# Shaping a nanobody against an isochorismatase-like domain-containing protein

The target, an isochorismatase-like domain-containing protein: MNKGLIVLDVQYGLTSLRDVTVPIAKIQSVITIFEKMNWPIVFTKHLDQVNEESSLYYEKSANLEIVVDTGEHPILEKSKPSAFSNTELKKWLLDHQIEHVFIVGFNMEYCCLFTAINAEHEGFKVTLIEDAAGTVNTAETYEMKGLDIQDFIGSILNWSGCIEVLYMNEFKEQYT

The starting nanobody: EVQLVESGGGLVQAGGSLRLSCVASGILEIDKFHAWYRQPPGNERDWVATIFSDLTPYADSVKGRFTVSRDNAKNTLYLQMNSLEPEDTATYYCWDVKNDIWGQGTLVTVSS

Co-folded model of the target and the binder:
């Protein structure tokens, strides 16, 4: 099954809001594996075109920079949560004959969630690598005292039976 | 032997400065993905700064006072700490994030 990686929104404007060192380390490890296996990789760059107070507002050019090495891999821009809002994504996936989409990046409960659901709807097999999906948000962000965002979102996706949710070490064991 | 070794800690008065060093040995290269963390006495480790290629985000509590720099010829990462406060008292750790290697730490004590 041909595999492709979508690396969502690993941008300075998100990473400067809180410590996201560990998920970015995991993201870099996944990128390295896909490069060694010669499996296709695409990056997304989120640009908010409306909310001037967003850390990713399109005029805040330094904040928009992707903080991992993108090499020669394509970079697609988007302004909506799902990366499929950029029609070039599906085209790129089909052109590379990708059947199995792997998702890493930020935020797990937002762009990762919406993109994973969209990819499954488009007919792809979908794996979210849970510890390589981070968030800059907290329970306070959502006014939900005691919320563990990653545990909740990972549980919903896993219980769906439609989207595979793995830790990095499970991904390595199962697919490499 | 593959190690990270921090040094430069010590006792300093509030308002003072220290420069910490993190020296990589063996096959480790400092110009890779690295971070500084600190552990106050009796507390969990706190993030200080992360070095991504050309960008270095800092924790809000140290912005404008702490600066990371590198000397690739010496394979050394530096943490320049200025305007030190008693709340900066901690053991400071260098972390090679890519290889998941921590140094032993160096103690910084800031007295009032």
């Amino acid at each position: 099954m041909n595999k492709g990686l979508i690396v969502l929104d690993v941008q300075y404007g998100l990473t400067s809001l809180r410590d996201v060192t560990v998920p970015i380390a995991k993201i870099q490890s996944v990128i390295t594996i896909f490069e060694k296996m010669n499996w296709p990789i695409v990056f997304t760059k989120h640009l908010d075109q409306v909310n001037e107070e967003s850390s990713l507002y399109y005029e805040k050019s330094a904040n928009l920079e992707i903080v991992v090495d993108t090499g020669e891999h394509p970079i697609l821009e988007k302004s909506k949560p799902s990366a499929f809002s950029n029609t070039e994504l599906k085209k790129w996936l089909l052109d590379h004959q990708i059947e199995h989409v792997f998702i890493v990046g930020f935020n797990m409960e937002y762009c990762c969630l919406f993109t994973a659901i969209n990819a499954e709807h488009e007919g792809f097999k979908v794996t979210l690598i849970e510890d390589a999906a981070g968030t800059v948000n907290t329970a306070e962000t959502y006014e939900m005292k005691g919320l563990d965002i990653q545990d909740f979102i990972g549980s919903i996706l896993n219980w769906s039976g439609c989207i595979e949710v793995l830790y990095m070490n499970e991904f390595k064991e199962q697919y490499t | 032997e593959v190690q990270l070794v921090e040094s430069g800690g010590g006792l300093v008065q509030a308002g003072g400065s220290l420069r910490l060093s993190c020296v990589a040995s063996g096959i480790l290269e400092i110009d890779k993905f690295h971070a500084w963390y600190r552990q106050p006495p009796g507390n969990e480790r706190d993030w200080v700064a992360t070095i991504f290629s050309d960008l270095t985000p800092y924790a809000d509590s140290v912005k404008g006072r702490f600066t990371v720099s590198r000397d690739n010829a010496k394979n050394t990462l530096y943490l320049q700490m200025n305007s030190l406060e008693p709340e900066d008292t901690a053991t400071y750790y260098c972390w090679d994030v890519k290889n998941d290697i921590w140094g032993q730490g160096t103690l910084v004590t800031v007295s009032s």

The site combines helical target residues, including Tyr12, Ser16, Thr21, Ile24, Ala25 and Gln28, with loops at Arg18–Asp19 and Glu65–Asp69. Numbering runs sequentially along each chain, without an antibody scheme. Nothing here was measured: all structures and binding effects come from computation.

Each candidate is built from, and compared with, the best design so far, called the template. Mutations are always in the nanobody.

## CDR2 and the target's Tyr12

What does Ser53Arg/Leu55Phe/Pro57Ser do to the starting design? In CDR2, Ser53 has no steady partner, Leu55 rests on target Tyr12, and Pro57 lies against Tyr12 and Ser16. The candidate is predicted to bind worse and is set aside. Phe55 extends to target Glu65 and Val67, but Arg53 and Ser57 only graze the surface. Binder Phe33 and Thr50 also stop packing against target Thr21, which may outweigh the gains.

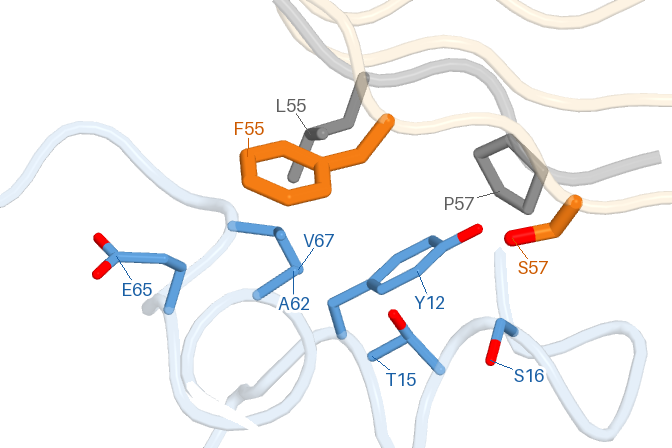
Leu55Phe and Pro57Ser near target Tyr12, Ser16 and Val67, with old side chains gray, new ones orange and target residues blue. Here and below, any dashes link polar atoms that lie close in one sampled model; the text counts only contacts that most of the models share.

How does Leu55Tyr/Pro57Thr/Val97Ala compare? It replaces the same two neighbors of target Tyr12, along with CDR3's Val97, which sits on target Thr21 and Ala25. Predicted affinity falls, so the template stays. Tyr55 adds target Val67, but Thr57 keeps only Ser16, Ala97 hardly reaches its partners, and binder Phe33 leaves Thr21. Thinner coverage of that helix is a possible cause.

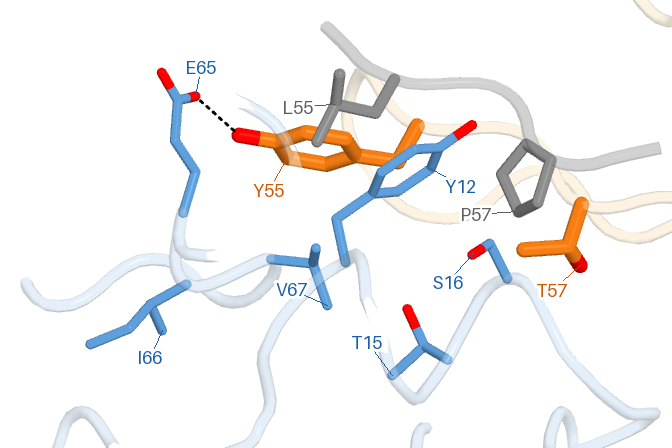
Leu55Tyr and Pro57Thr beside target Tyr12, Ser16 and Val67.

What about Asp31Lys/Pro57Ser/Val97Ala? CDR1's Asp31 has no regular contact, while Pro57 covers target Tyr12 and Ser16, and Val97 covers Thr21 and Ala25. Computed binding goes down, and the mutations are dropped. Lys31 finds no partner, and the nanobody shifts. New hydrogen bonds form elsewhere, but apparently do not repay the loss of binder Thr50's bond to target Thr21 and of Phe33's packing on Thr21 and Ala25.

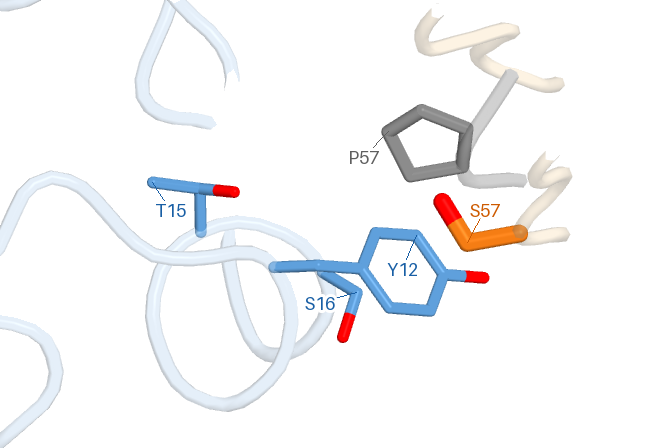
Pro57Ser with target Tyr12, Thr15 and Ser16.

## The center of the site, around target Thr21

What follows from Thr50Ile/Phe52Tyr/Pro57Ala? In CDR2, Thr50 hydrogen-bonds to and packs against target Thr21, Phe52 spans Ile24 and Val67, and Pro57 meets Tyr12 and Ser16. This set is predicted to weaken binding greatly and is discarded. No reliable arrangement of the complex emerges. Isoleucine lacks threonine's hydroxyl, so the missing hydrogen bond is a suspect, though not an isolated one.

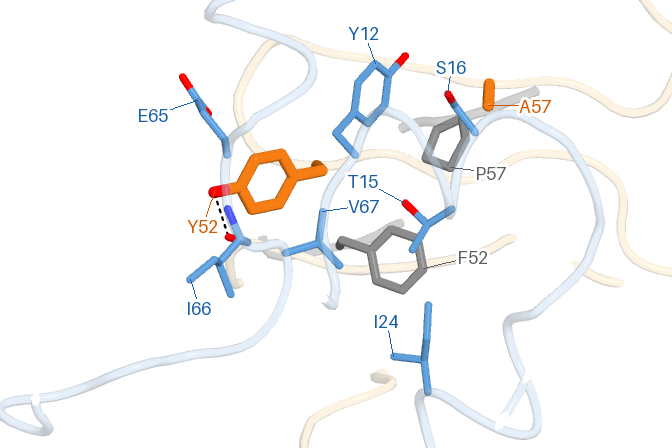
Phe52Tyr and Pro57Ala near target Tyr12, Ser16, Ile24 and Val67.

How does Thr50Tyr/Pro57Met/Trp95Met fare? Thr50 is bonded to target Thr21, Pro57 touches Tyr12 and Ser16, and CDR3's Trp95 lies over Thr21 and Val22. Predicted affinity falls steeply, leaving the template unchanged. The model cannot place this nanobody with confidence. Tyrosine has a hydroxyl but holds it much farther out than threonine, and methionine lacks tryptophan's broad face, so both changes could unsettle the hold on Thr21.

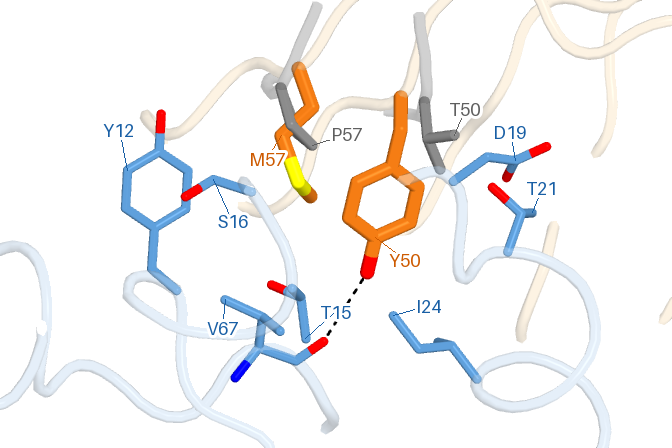
Pro57Met and Thr50Tyr around target Tyr12, Ser16 and Thr21.

What happens with Phe33Val/Leu55Phe/Pro57Gly? CDR1's Phe33 covers target Thr21, Ile24 and Ala25, while Leu55 and Pro57 both lean on Tyr12. The candidate is predicted to bind better and becomes the template. Val33 keeps only Ala25 and Gly57 has no steady contact, but Phe55 bridges Tyr12 and Val67. The ring plausibly suits that nonpolar patch, although it also appeared in the first candidate and cannot claim the gain alone.

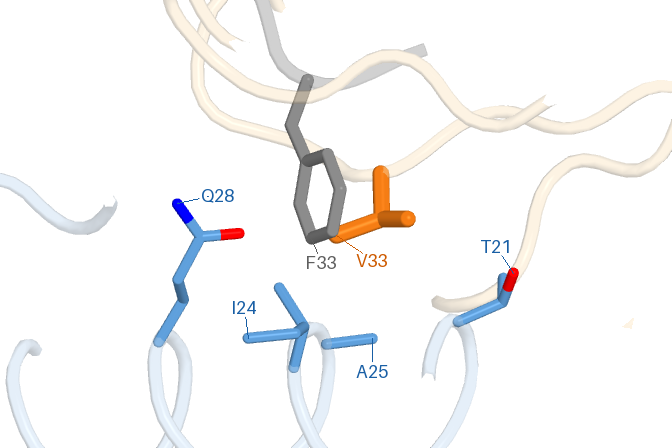
Phe33Val facing target Thr21, Ile24, Ala25 and Gln28.

How does this template respond to Asp31Thr/Val33Thr/Ala35Lys in CDR1? Asp31 brushes target Gln28, Val33 rests on Ala25, and Ala35 just reaches Thr21. Computed binding goes down sharply, and none of these is kept. No dependable complex is found, but a long, charged lysine may be hard to accommodate so close to Thr21.

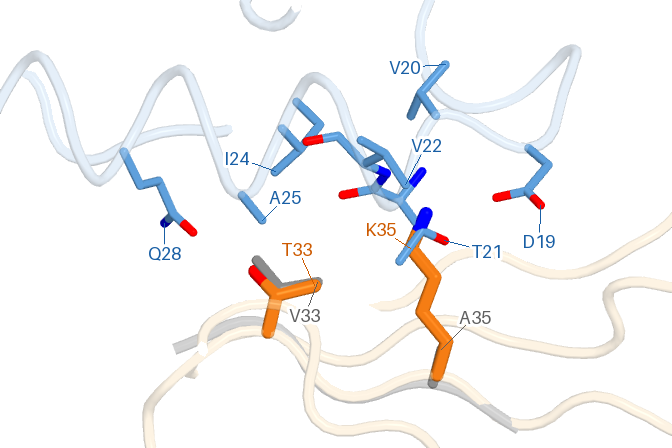
Val33Thr and Ala35Lys, overlaid on the template's pose, near target Thr21, Ile24 and Ala25.

And with Thr50Ile/Phe52Ser/Phe55Tyr? Thr50 bonds to target Thr21, Phe52 contacts Ile24 and Val67, and Phe55 contacts Tyr12 and Val67. The trio is predicted to diminish binding severely, so the template stands. The binding position is uncertain. Removing Thr50's hydroxyl while putting a small polar serine opposite two hydrophobic residues probably sacrifices two holds at once.

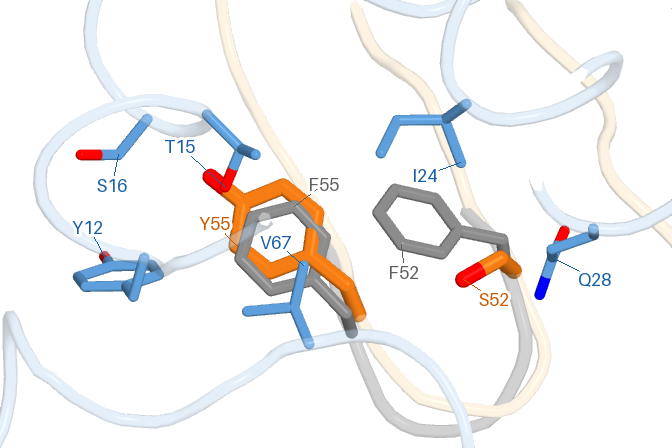
Phe55Tyr and Phe52Ser, overlaid on the template's pose, with target Tyr12, Ile24 and Val67.

What of Asp31Thr/Val33Ile/Ala35Ser? Again, Val33 sits on target Ala25, with Asp31 and Ala35 lightly touching Gln28 and Thr21. The candidate is predicted to bind much worse and is abandoned. It yields no trustworthy structure to explain why. Even modest added bulk at 33 and 35 may be unwelcome, though Asp31Thr is common to both CDR1 sets and could also be responsible.

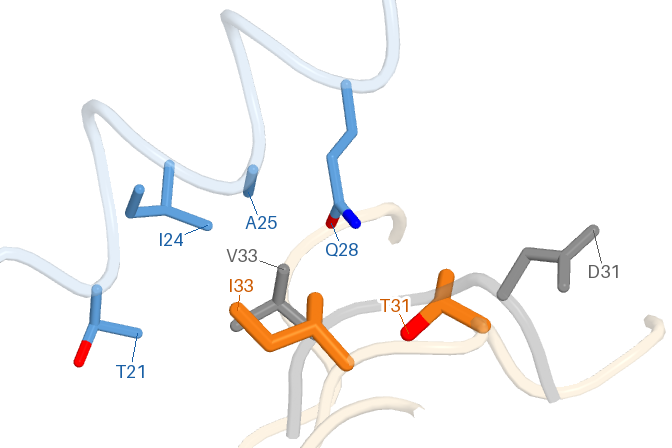
Val33Ile and Asp31Thr, overlaid on the template's pose, beside target Ile24, Ala25 and Gln28.

## Between the target's Ala25 helix and Val67 loop

What does Ser53Arg/Asp54Arg bring? Neither CDR2 residue has a lasting target contact in the template. Predicted affinity falls a long way, and the pair is not adopted. Arg53 forms a salt bridge with target Asp69, but Arg54 has no partner. Binder Phe52 leaves target Val67 for Gln28 and Val68. That rearrangement may be costly, though the contacts hardly explain so large a drop.

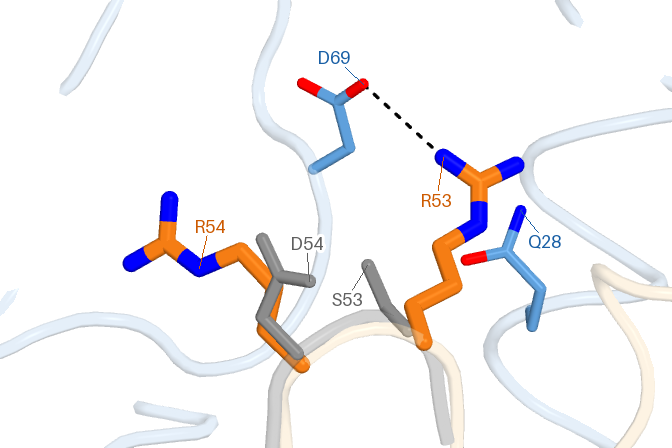
Ser53Arg and Asp54Arg with target Gln28 and Asp69.

Where does Phe52Val/Lys98Ile lead? Phe52 lies on target Ile24 and Val67, while CDR3's Lys98 has no steady partner. The pair is predicted to boost binding and is carried forward. The nanobody repositions, with Val52 against target Ile24, Ala25 and Gln28, and Ile98 against Ala25, Lys26 and Met168. Binder Trp47 gains a hydrogen bond to target Thr21, while Phe55 leaves Tyr12 and picks up Thr15. New hydrophobic packing from 98, a closer fit at 52, or both may account for the gain.

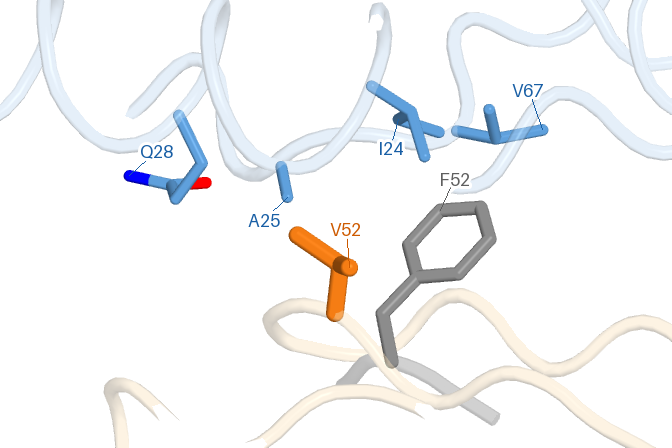
Phe52Val among target Ile24, Ala25, Gln28 and Val67.

How does Ala35Pro/Asp54Tyr/Phe55Leu turn out? Ala35 skims target Thr21, Asp54 skims Val67, and Phe55 now contacts Thr15, Val20, Ile24 and Val67. Computed binding goes down heavily, so the template is retained. Pro35 presses on Thr21, while binder Trp47 loses its hydrogen bond and Thr50 its packing there. Tyr54 makes only glancing contacts, and Leu55 covers Tyr12 and Val67. Crowding at Thr21 and the loss of the ring at 55 are plausible causes.

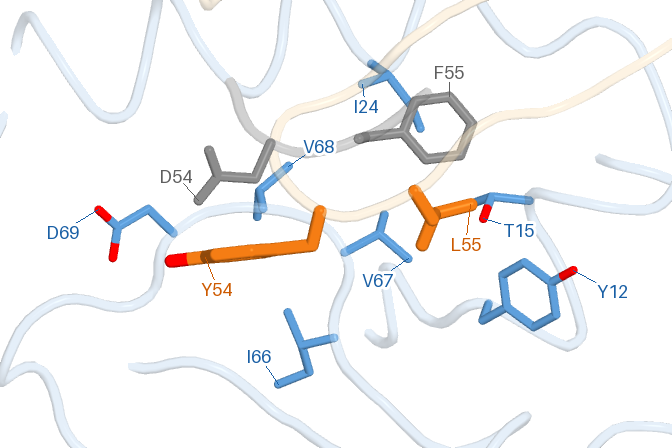
Phe55Leu and Asp54Tyr near target Tyr12, Ile66, Val67 and Val68.

What is the effect of Val52Ile/Val97Gly/Ile98Val? All three original residues touch target Ala25, with Val52 also on Ile24 and Gln28, Val97 on Val22, and Ile98 on Lys26 and Met168. The candidate is predicted to bind far worse and goes no further. In a shifted complex, Ile52 meets Ile24 and Val67, Gly97 scarcely touches Ala25, and Val98 reaches only Gln28. Shrinking both CDR3 side chains together probably leaves too little against the helix.

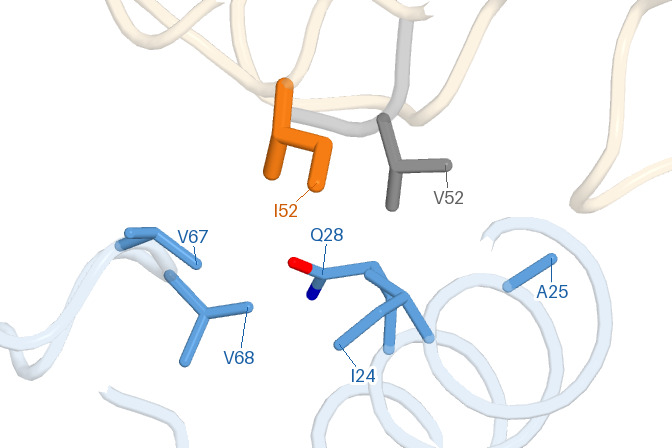
Val52Ile with target Ile24, Ala25, Gln28 and Val67.

## The target's Glu65–Asp69 loop and the CDR1 edge

What comes of Ile30Asp/Ser53Arg/Val97Ala? CDR1's Ile30 has no regular contact, Ser53 grazes target Gln28 and Asp69, and Val97 rests on Val22 and Ala25. Predicted affinity rises, making this the template. The nanobody moves again: Asp30 hydrogen-bonds to target Thr32, and Arg53 bonds to the backbone of Val67 and Val68 while lying along Val68 and Asp69. These anchors likely offset Ala97's faint contacts. Arg53 and Ala97 both appeared in poorer candidates, so their value may depend on their neighbors.

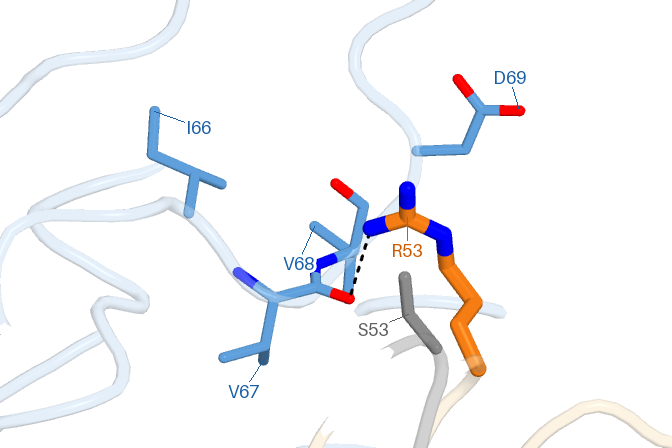
Ser53Arg beside target Val67, Val68 and Asp69, with the previous binder overlaid on the new pose.

How does Asp31Arg/Arg53Gly/Thr56Ala compare? Asp31 is unpartnered, Arg53 holds the backbone of target Val67 and Val68, and Thr56 brushes Tyr12 and Ser16. Computed binding is essentially unchanged, and the template stays. Gly53 gives up the loop, but Arg31 forms a salt bridge with target Glu35 and hydrogen bonds to Gln28 and the Asp69 backbone. One arginine anchor seems to substitute for the other.

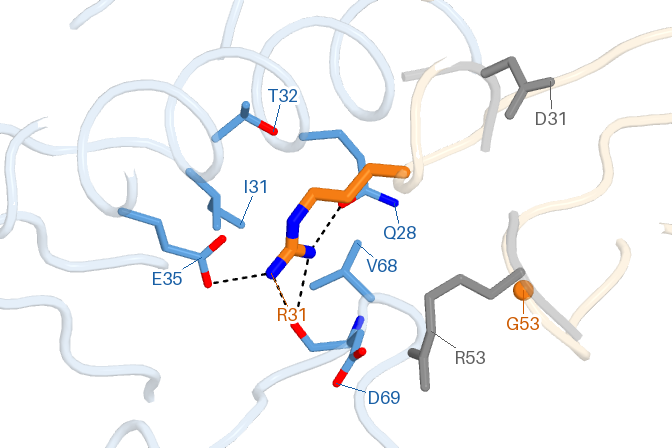
Asp31Arg and Arg53Gly near target Gln28, Glu35, Val68 and Asp69, with the previous binder overlaid on the new pose.

What does Glu29Val/Asp54Arg/Gly57Ser do? CDR1's Glu29 and CDR2's Asp54 lack steady contacts, and Gly57 only just meets target Ser16. This set is predicted to strengthen binding and is kept. Val29 stays clear of the target, Arg54 forms a salt bridge with Glu65, and Ser57 packs against Ser16. The backbone of binder Thr56 also bonds to target Tyr12. Removing two negative charges and adding a positive one plausibly suits this acidic edge. Arg54 had no partner when tried earlier, so the surrounding fit probably matters.

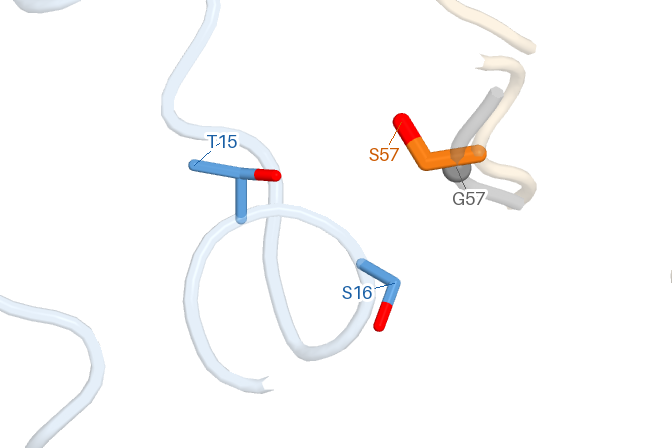
Gly57Ser next to target Thr15 and Ser16.

What about Ala35Leu/Arg54Phe/Phe55Glu? Ala35 lightly touches target Thr21, Arg54 pairs with Glu65, and Phe55 spreads over Tyr12, Glu65 and Val67. Predicted affinity falls drastically, and the candidate is rejected. No convincing complex forms. Phenylalanine cannot make the salt bridge, Glu55 would bring like charges together beside target Glu65, and leucine may crowd Thr21. Any of these could contribute.

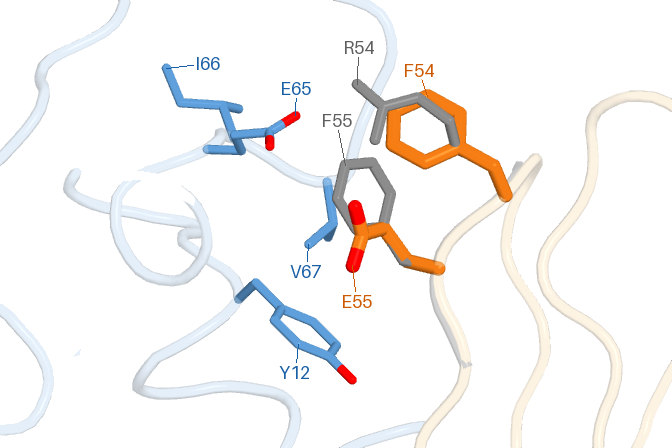
Phe55Glu and Arg54Phe, overlaid on the template's pose, near target Tyr12, Glu65 and Val67.

How does Val33Ile/Phe55Val fare? Val33 sits on target Ile24 and Ala25, and Phe55 on Tyr12, Glu65 and Val67. The pair is predicted to diminish binding, so the template remains. Ile33 adds Gln28, but Val55 no longer reaches Glu65. Also gone are binder Arg53's bond to the Val67 backbone, Arg54's salt bridge and Thr56's bond to Tyr12. The ring at 55 may help seat the whole CDR2 loop.

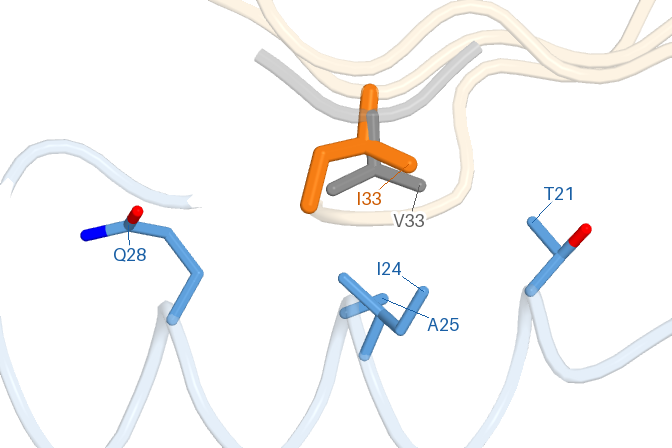
Val33Ile facing target Ile24, Ala25 and Gln28.

## What this target wants from a binder

The best design carries Glu29Val/Ile30Asp/Phe33Val/Phe52Val/Ser53Arg/Asp54Arg/Leu55Phe/Pro57Ser/Val97Ala/Lys98Ile. It is predicted to bind far better than the starting nanobody, with a confidently modelled interface.

Its sequence: EVQLVESGGGLVQAGGSLRLSCVASGILVDDKVHAWYRQPPGNERDWVATIVRRFTSYADSVKGRFTVSRDNAKNTLYLQMNSLEPEDTATYYCWDAINDIWGQGTLVTVSS

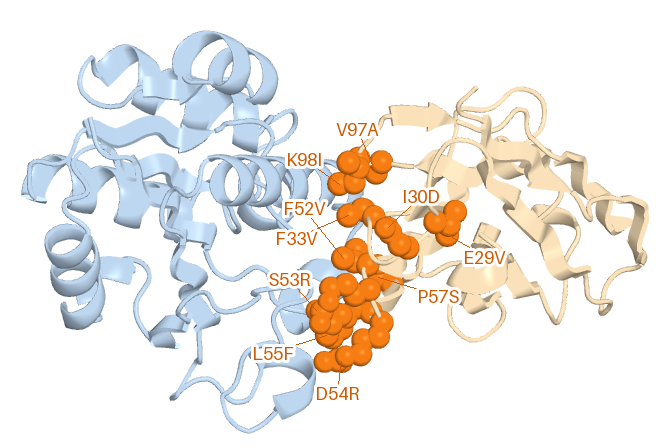
The final complex, with the target pale blue, the binder pale orange and side chains that differ from the start as orange spheres.

At the center, the predictions favor binder Thr50's short hydrogen-bonding side chain and Trp95's broad ring against target Thr21, with a small Ala35 nearby. Framework Tyr37 and Trp47, never varied, hold the target's Arg18–Asp19 loop. Along target Ile24, Ala25 and Gln28, they favor branched hydrophobic residues: valine at binder positions 33 and 52, and isoleucine at 98.

In CDR2, they favor phenylalanine at 55 across target Tyr12 and Val67, and a small residue such as serine at 57 beside Ser16. Arginines at 53 and 54 suit the target's Val67 backbone and Glu65, but were favored only in designs already carrying Val52 and Ile98.

The predictions argue against replacing binder Thr50 or Ala35, putting a smaller or acidic residue at 55, and shrinking 97 and 98 together. Because every candidate combines mutations, these preferences are patterns across designs rather than isolated effects.